# Nanobody design against a DUF2294 family protein

The target is a DUF2294 family protein from Thermoleophilia, possibly a single domain of it.

Target sequence: MQGADVPLEGPDLTEAISAAMIALYARVYDHDRTSAITYINEDVVVCILKDILTSEETRLVAEGLHGAVIDKRVAFQTETEDEFTAAIERLTQRRVVAFMSANQTSPGIASELFFLEPRDPAEPAVSALVDV

Starting nanobody, numbered sequentially along the chain: QVQLQESGGGLVQPGGSLRLSCAASGSISSFDSMGWYRQTPGNQRELVATITNTGYPLYADSLKGRFTISRENAENTVYLQMNSLKPEDTAIYYCKYARRLPTGRRESYWGQGTQVTVSS

The two are predicted to dock like this:
């Protein structure tokens, strides 16, 4: 059986990234209702996550403590940065050279932005040819 | 390379206290964060507490304010004060040290672990 290590492309790749980000969010934030959609353009990966707040965080926002919720989200994203970037590197088979996170509490939306090392345009994707 | 030396684990009765320490040495420039994770058999390591190079502490919600992380100024040692210990706190506690490479990449190093057992 060949193809186990073949890199994903197109919609299969963006779906795999969304699924990985959802799984990371569920484990890190103990919240299983988050959804995600992923966009890739050249060297940029953007994952938008919605419905990110836990019940406790939703309560804190309702009490006017949204700044504390954002501070804690940023701290968790920084603490788990290597897991986020490793997942992207594994799925894209490209290096991540920059990682940025942003959070909004009303509505509860986050973005995970990854900048990838540019590919040499003269180098074809050898693994994709093997899949054919 | 970064070497981590953990100490302070052991056996304690429920309701008791322990203080873990972890000292980092080696290639310790570019410190980003340092702290503690714990692991029970058959489960993934889970966050307990970390503290950043600016002094911001981050705790897992499940601790309910029973644990306090601190860092001594001028050195590379963090402490975890664990109070009101419960049998569910029984685990191997691992020190984690994170640094930022000149490339901007964040790398993590792990200690060998110290056993904490809370037993009636």
């Amino acid at each position: 059986m060949q193809g186990a290590d073949v890199p994903l492309e197109g919609p299969d790749l963006t779906e795999a990234i969304s699924a990985a980000m959802i799984a990371l969010y569920a484990r890190v934030y103990d919240h299983d209702r988050t959804s995600a959609i992923t966009y890739i353009n050249e060297d940029v990966v953007v994952c938008i996550l919605k419905d990110i707040l836990t019940s406790e965080e939703t309560r804190l926002v309702a009490e006017g403590l949204h700044g504390a919720v954002i501070d804690k989200r940023v701290a968790f994203q920084t603490e788990t940065e290597d897991e986020f970037t490793a997942a992207i590197e594994r799925l894209t088979q490209r290096r991540v050279v920059a990682f940025m996170s942003a959070n909004q509490t009303s509505p509860g939306i986050a973005s995970e932005l990854f900048f990838l090392e540019p590919r040499d345009p003269a180098e074809p994707a050898v693994s994709a040819l093997v899949d054919v | 390379q970064v070497q981590l030396q953990e100490s302070g684990g052991g056996l304690v009765q429920p309701g008791g206290s322990l203080r873990l320490s972890c000292a980092a040495s080696g290639s310790i420039s570019s410190f980003d964060s340092m702290g503690w994770y714990r692991q029970t058999p058959g489960n993934q390591r889970e966050l307990v507490a970390t503290i950043t190079n600016t002094g911001y502490p981050l705790y897992a919600d499940s601790l309910k304010g029973r644990f306090t992380i601190s860092r001594e100024n001028a050195e590379n040692t963090v402490y975890l004060q664990m109070n009101s210990l419960k049998p569910e706190d029984t685990a191997i506690y691992y020190c984690k040290y994170a640094r930022r490479l000149p490339t901007g990449r964040r790398e993590s190093y792990w200690g060998q672990g110290t056993q904490v057992t809370v037993s009636s």

All structures and binding outcomes here are computed predictions, and none has been measured experimentally.

1. The first candidate carries K96→W in the binder's CDR3, and predicted binding is far weaker than for the starting design. The lysine forms a salt bridge with target E79 and a hydrogen bond to that residue's backbone. With tryptophan, the complex can no longer be modelled reliably. A bulky, neutral ring probably makes a poor substitute for a flexible cation beside a carboxylate. The starting design remains the current lead.

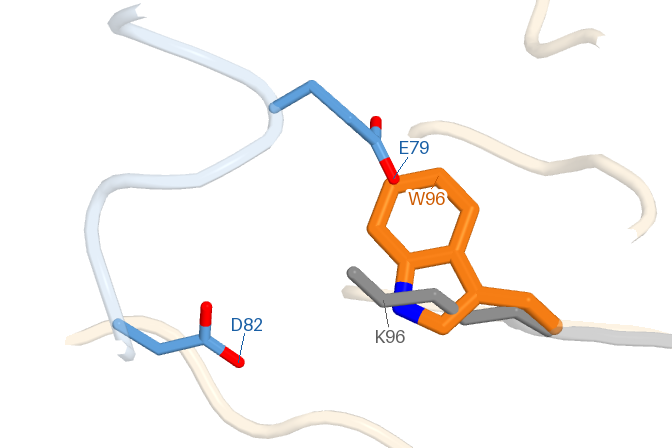
K96→W laid onto the earlier design's pose near target E79 and D82, with the old side chain gray, the new one orange and target residues blue. Throughout, dashed lines are the polar contacts of just the one model drawn; the text follows the consensus of the predictions, so the two can differ.

2. P57→K, in CDR2, is predicted to stabilize the complex. Neither proline nor lysine makes a lasting contact with the target, so the contacts do not explain the gain. Removing proline's backbone constraint might help the neighboring binder residues Y56 and L58 settle against the target, but that is conjecture. This candidate becomes the current lead.

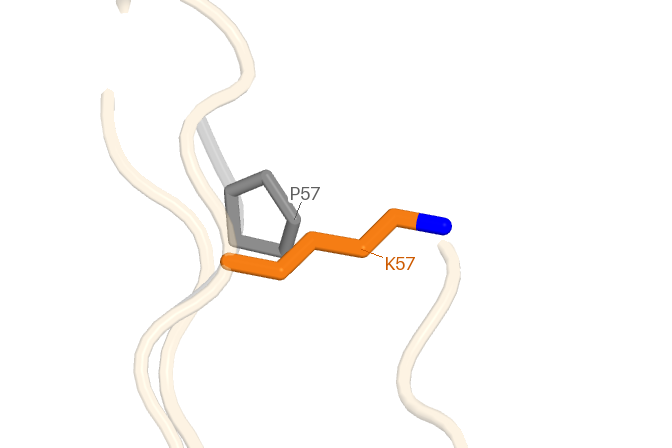
P57→K, with no target residue close enough to be drawn.

3. With G104→S in CDR3, predicted binding is about the same. Glycine and serine both merely graze target E81, so the added hydroxyl finds no real partner. Elsewhere, binder T50 loses a hydrogen bond to target E79, at no evident cost. The replacement is not kept.

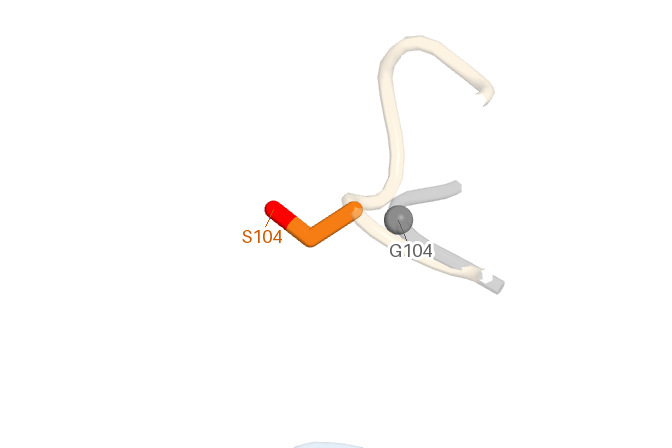
G104→S, with no target residue near enough to show.

4. A98→F, also in CDR3, is predicted to be very harmful. The alanine has no stable contact with the target, yet the phenylalanine variant has no dependable binding arrangement. The large ring may crowd the space near target D82 or distort the loop that presents binder K96 and R100. A residue without contacts does not necessarily have room to grow. Alanine stays.

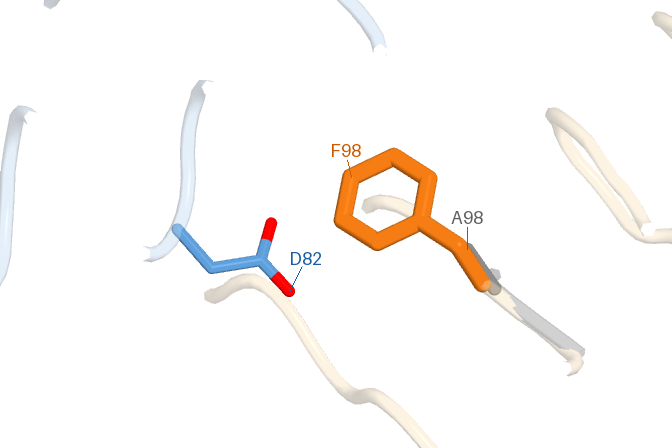
A98→F laid onto the earlier design's pose, with target D82.

5. The CDR2 replacement Y59→D is predicted to be harmless, though no improvement. Tyrosine only brushes target K72, and aspartate brushes K72 and F76 without forming a salt bridge to the lysine. The hydrogen bond from binder T50 to target E79 again disappears. Opposite charges appear to offer little unless they are positioned to meet, and the current lead is unchanged.

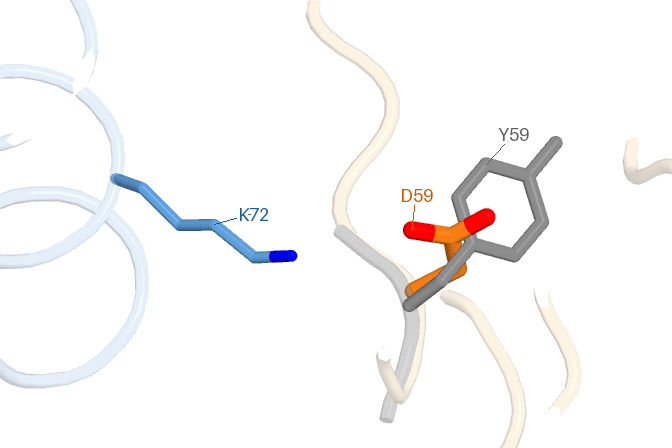
Y59→D beside target K72.

6. Predicted binding is much weaker after S33→Q in CDR1. The serine hydroxyl hydrogen-bonds to target E79, whereas the glutamine variant cannot be placed on the target with confidence. Glutamine can donate hydrogen bonds too, so the likely problem is length: its amide would overshoot a partner that serine reaches comfortably. Serine is retained.

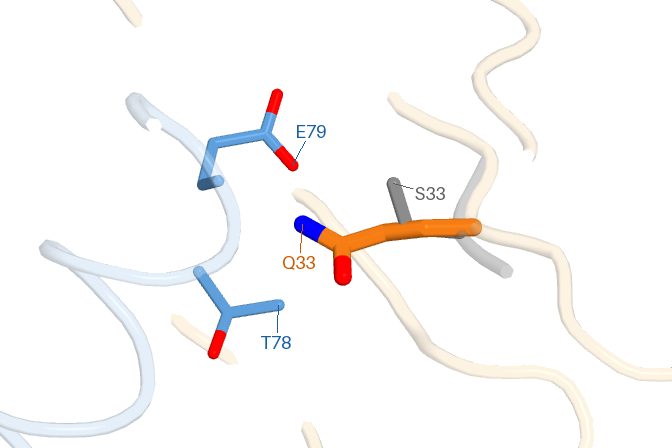
S33→Q laid onto the earlier design's pose, with target T78 and E79.

7. R100→Q, in CDR3, is predicted to destabilize the complex severely. Arginine forms a salt bridge with target E81, and no reliable complex emerges with glutamine. The new side chain is polar but shorter and uncharged, which suggests that hydrogen-bonding ability alone is insufficient here. The current lead keeps its arginine.

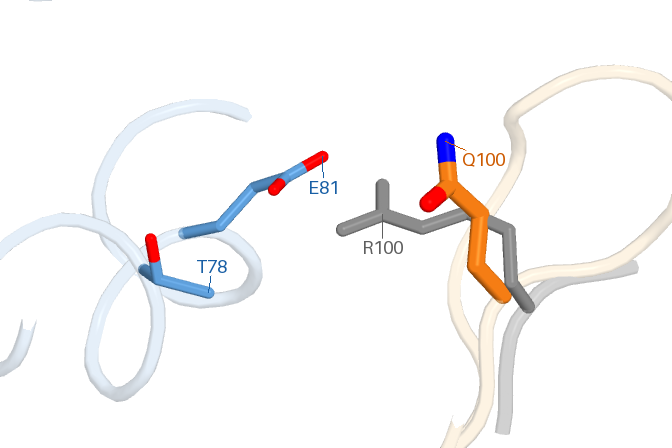
R100→Q laid onto the earlier design's pose, with target T78 and E81.

8. Reversing a CDR3 charge with R99→E leaves predicted binding essentially unchanged. Neither side chain engages the target consistently. The contrast with the adjacent binder residue R100 suggests that the placement of a charge matters more than the loop's net charge. The replacement is not carried forward.

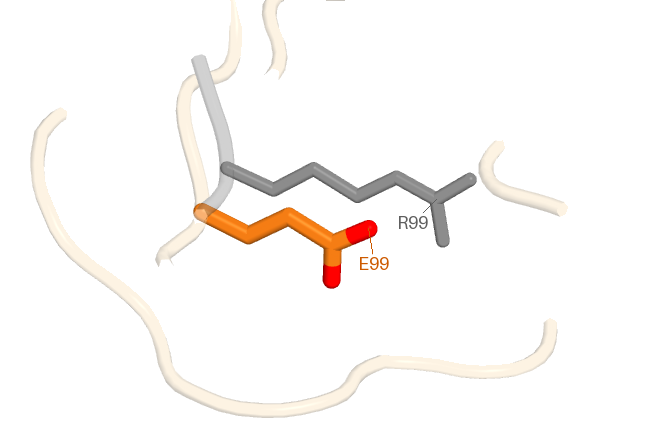
R99→E, with no target residue within drawing range.

9. The candidate with L58→F in CDR2 has weaker predicted binding. Leucine rests against target K72, A75 and F76, and phenylalanine keeps these contacts while also reaching V28. Framework residue L47 of the binder picks up target E79, but binder Y56 loses its packing against target D71. The larger ring may shift its neighbors enough to outweigh what it adds. Leucine remains in the current lead.

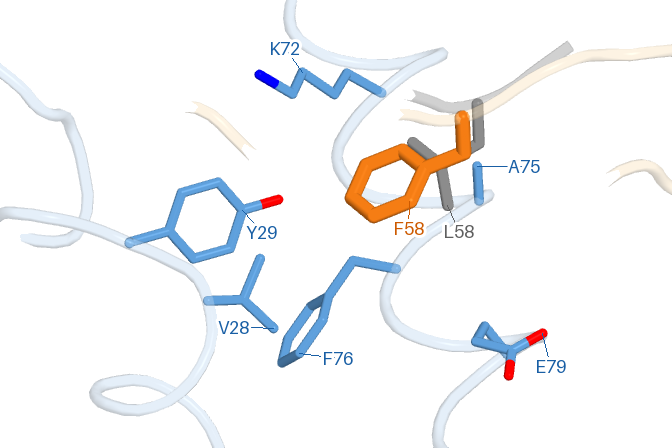
L58→F among target V28, Y29, K72, A75, F76 and E79.

10. R100→L is predicted to be strongly harmful. The CDR3 salt bridge to target E81 is no longer possible, and the model finds no convincing way to bind. Leucine offers a carboxylate neither charge nor hydrogen bonds. Together with the glutamine result, this points to a need for arginine's charge, its reach or both. The candidate is set aside.

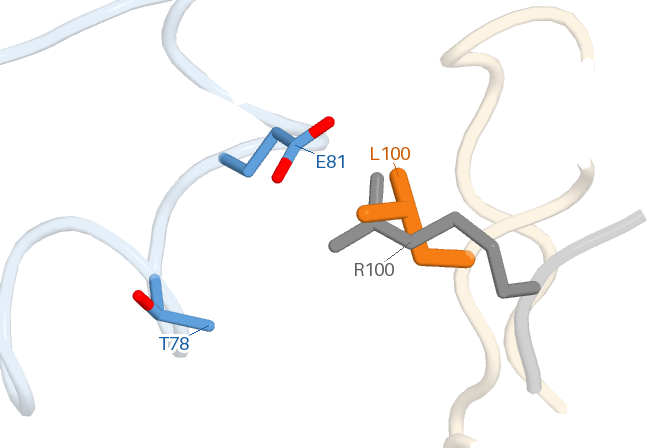
R100→L laid onto the earlier design's pose, with target T78 and E81.

11. With T52→I in CDR2, predicted binding is stronger. Threonine makes no persistent contact, while isoleucine sits against A75 and T78 on a target helix. Both side chains branch at the beta carbon, but isoleucine is longer and wholly nonpolar, which plausibly lets it cover the methyl groups of these target residues. The current lead now carries P57→K/T52→I.

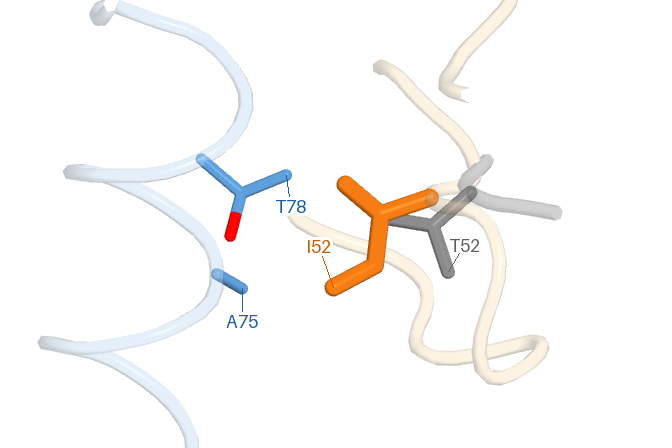
T52→I against target A75 and T78.

12. L58→F, now made alongside I52, is predicted to be helpful. The ring keeps leucine's contacts with target K72, A75 and F76 and adds V28 and Y29. In the binder's framework, L47 and A60 also come to rest on target V28, and L47 on E79. Salt bridges from binder R105 to target E89 and from binder R106 to target E79 are lost, apparently an affordable price for broader packing. Only T52→I distinguishes this candidate from candidate 9, so isoleucine may hold CDR2 in a position that suits the ring. The current lead becomes P57→K/T52→I/L58→F.

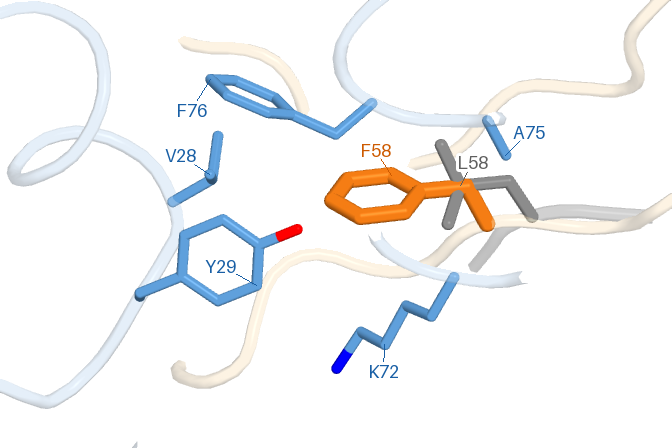
L58→F with target V28, Y29, K72, A75 and F76.

13. R100→E makes predicted binding far weaker. In place of the salt bridge to target E81, it would set one negative charge against another, and no trustworthy complex is obtained. Repulsion may contribute, but the neutral replacements also fared badly, so the loss of arginine is the simplest shared explanation. R100 stays.

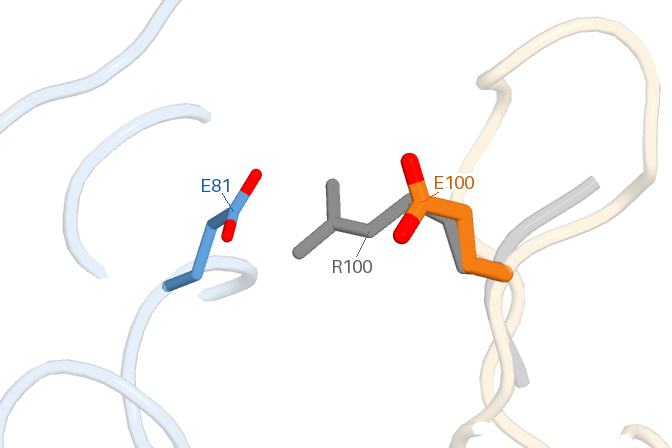
R100→E laid onto the earlier design's pose, with target E81.

14. F58→Y is predicted to be roughly neutral. Tyrosine keeps the packing on target K72 and A75 but gives up V28, Y29 and F76, and binder L47, A60 and D61 lose contacts with target V28. In exchange, binder Y59 gains a backbone hydrogen bond to target K72, and binder R105 regains its salt bridge with target E89. The hydroxyl seems to prompt a rearrangement in which gains and losses balance. The current lead retains phenylalanine.

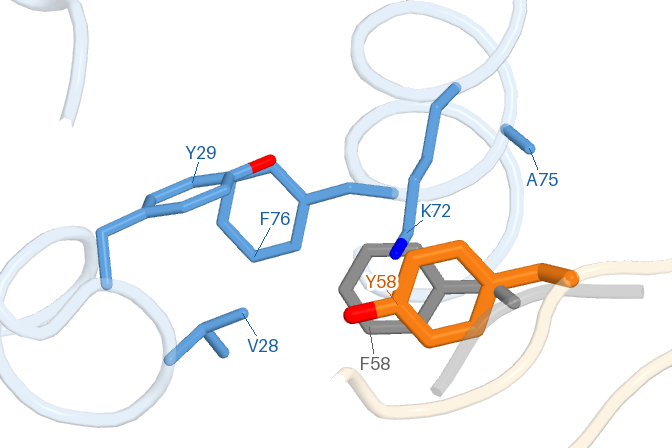
F58→Y with target V28, Y29, K72, A75 and F76.

15. Adding a methyl group to CDR1 through G35→A is predicted to stabilize the complex. Glycine has no regular contact, whereas alanine nestles against target E79, probably filling a small gap beside it. CDR2 adjusts too: T50 gains packing on target A75, and Y56 trades its packing on target K72 and A75 for a hydrogen bond to D71. Binder D61 loses its salt bridge with target K72. The replacement joins the current lead.

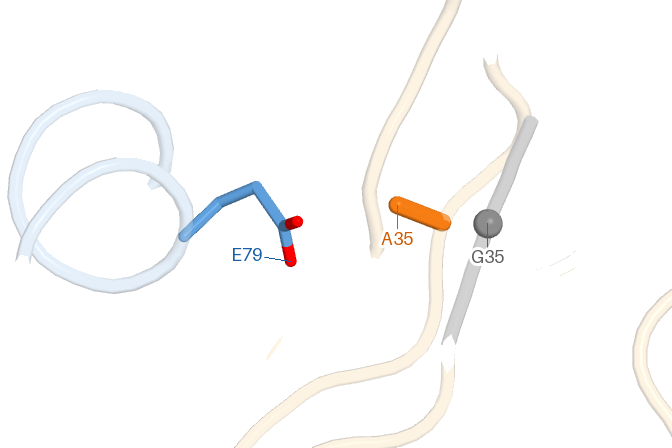
G35→A next to target E79.

16. The reversion F58→L gives much weaker predicted binding. Leucine touches target K72, A75 and F76 but misses V28 and Y29, which the ring reaches. Binder Y56 and D61 recover their earlier contacts, while binder A35, L47 and T50 lose their packing on target E79, V28 and A75, respectively. With I52 and A35 present, the ring appears to support a fit that extends well beyond its own contacts. F58 is kept.

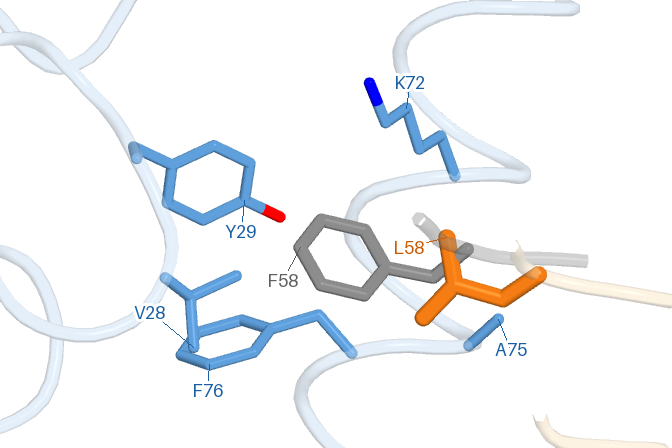
F58→L with target V28, Y29, K72, A75 and F76.

17. S33→Y, in CDR1, is predicted to be highly destabilizing. Serine's hydrogen bond to target E79 gives way to a model with no well-defined binding mode. Tyrosine also has a hydroxyl, but carries it at the far end of a large ring. As with glutamine, the likely explanation is that this site has room only for a short side chain. The current lead is unchanged.

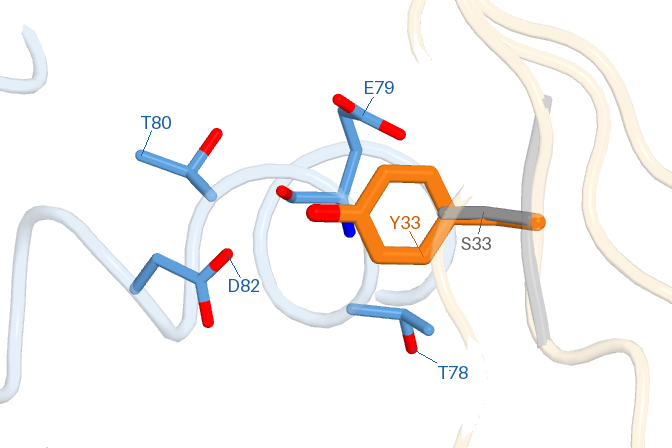
S33→Y laid onto the earlier design's pose, with target T78, E79, T80 and D82.

18. After K57→R in CDR2, predicted binding hardly changes. Both long, positive side chains only skim target K72 and A75. This fits the idea that the earlier gain here came from removing proline, although a benefit from positive charge cannot be excluded. Lysine is retained.

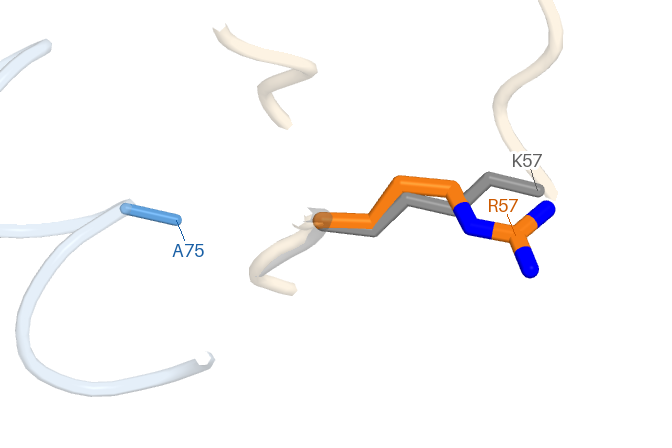
K57→R near target A75.

The best design overall is candidate 15, which carries G35→A/T52→I/P57→K/L58→F. Its complex is modelled with confidence, and its predicted binding is far stronger than that of the starting nanobody.

Final sequence: QVQLQESGGGLVQPGGSLRLSCAASGSISSFDSMAWYRQTPGNQRELVATIINTGYKFYADSLKGRFTISRENAENTVYLQMNSLKPEDTAIYYCKYARRLPTGRRESYWGQGTQVTVSS

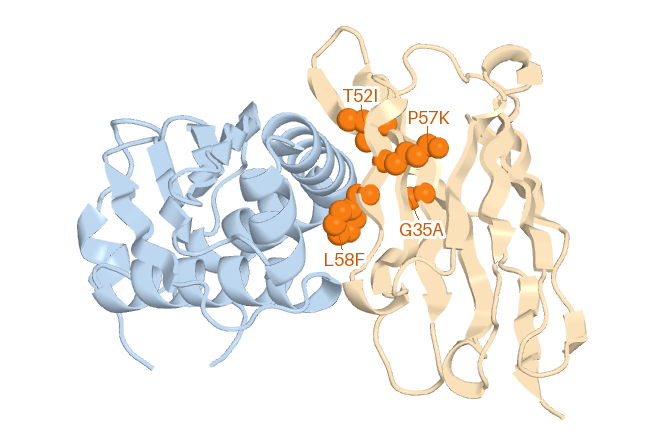
The whole final complex, with the target pale blue, the binder pale orange and the side chains that differ from the start as orange spheres.

The predictions favor a binder that serves two neighboring regions of this target. One is the acidic helical patch of E79, E81 and D82. Target E79 takes hydrogen bonds from binder S33, Y37 and T50, a salt bridge from K96 and close packing from A35. Binder R100 pairs with target E81, while binder K96, R106 and S108 engage target D82. This region calls for long, positive side chains at binder positions 96 and 100, a short hydrogen-bond donor at 33 and a small nonpolar group at 35.

The other region is largely nonpolar. Binder I52 covers target V74, A75 and T78, and binder F58 spans target V28, Y29, A75 and F76, with binder L47 and A60 also resting on V28. The predictions favor a branched hydrophobic residue at 52 and, once that is present, an aromatic ring at 58. Lysine or arginine is preferred to proline at 57.

They argue against larger side chains at binder positions 33 and 98, tryptophan at 96, neutral or acidic residues at 100, and a return to leucine at 58 in the final design. The replacements tried at 59, 99 and 104, which have little or no contact with the target, offer no predicted gain.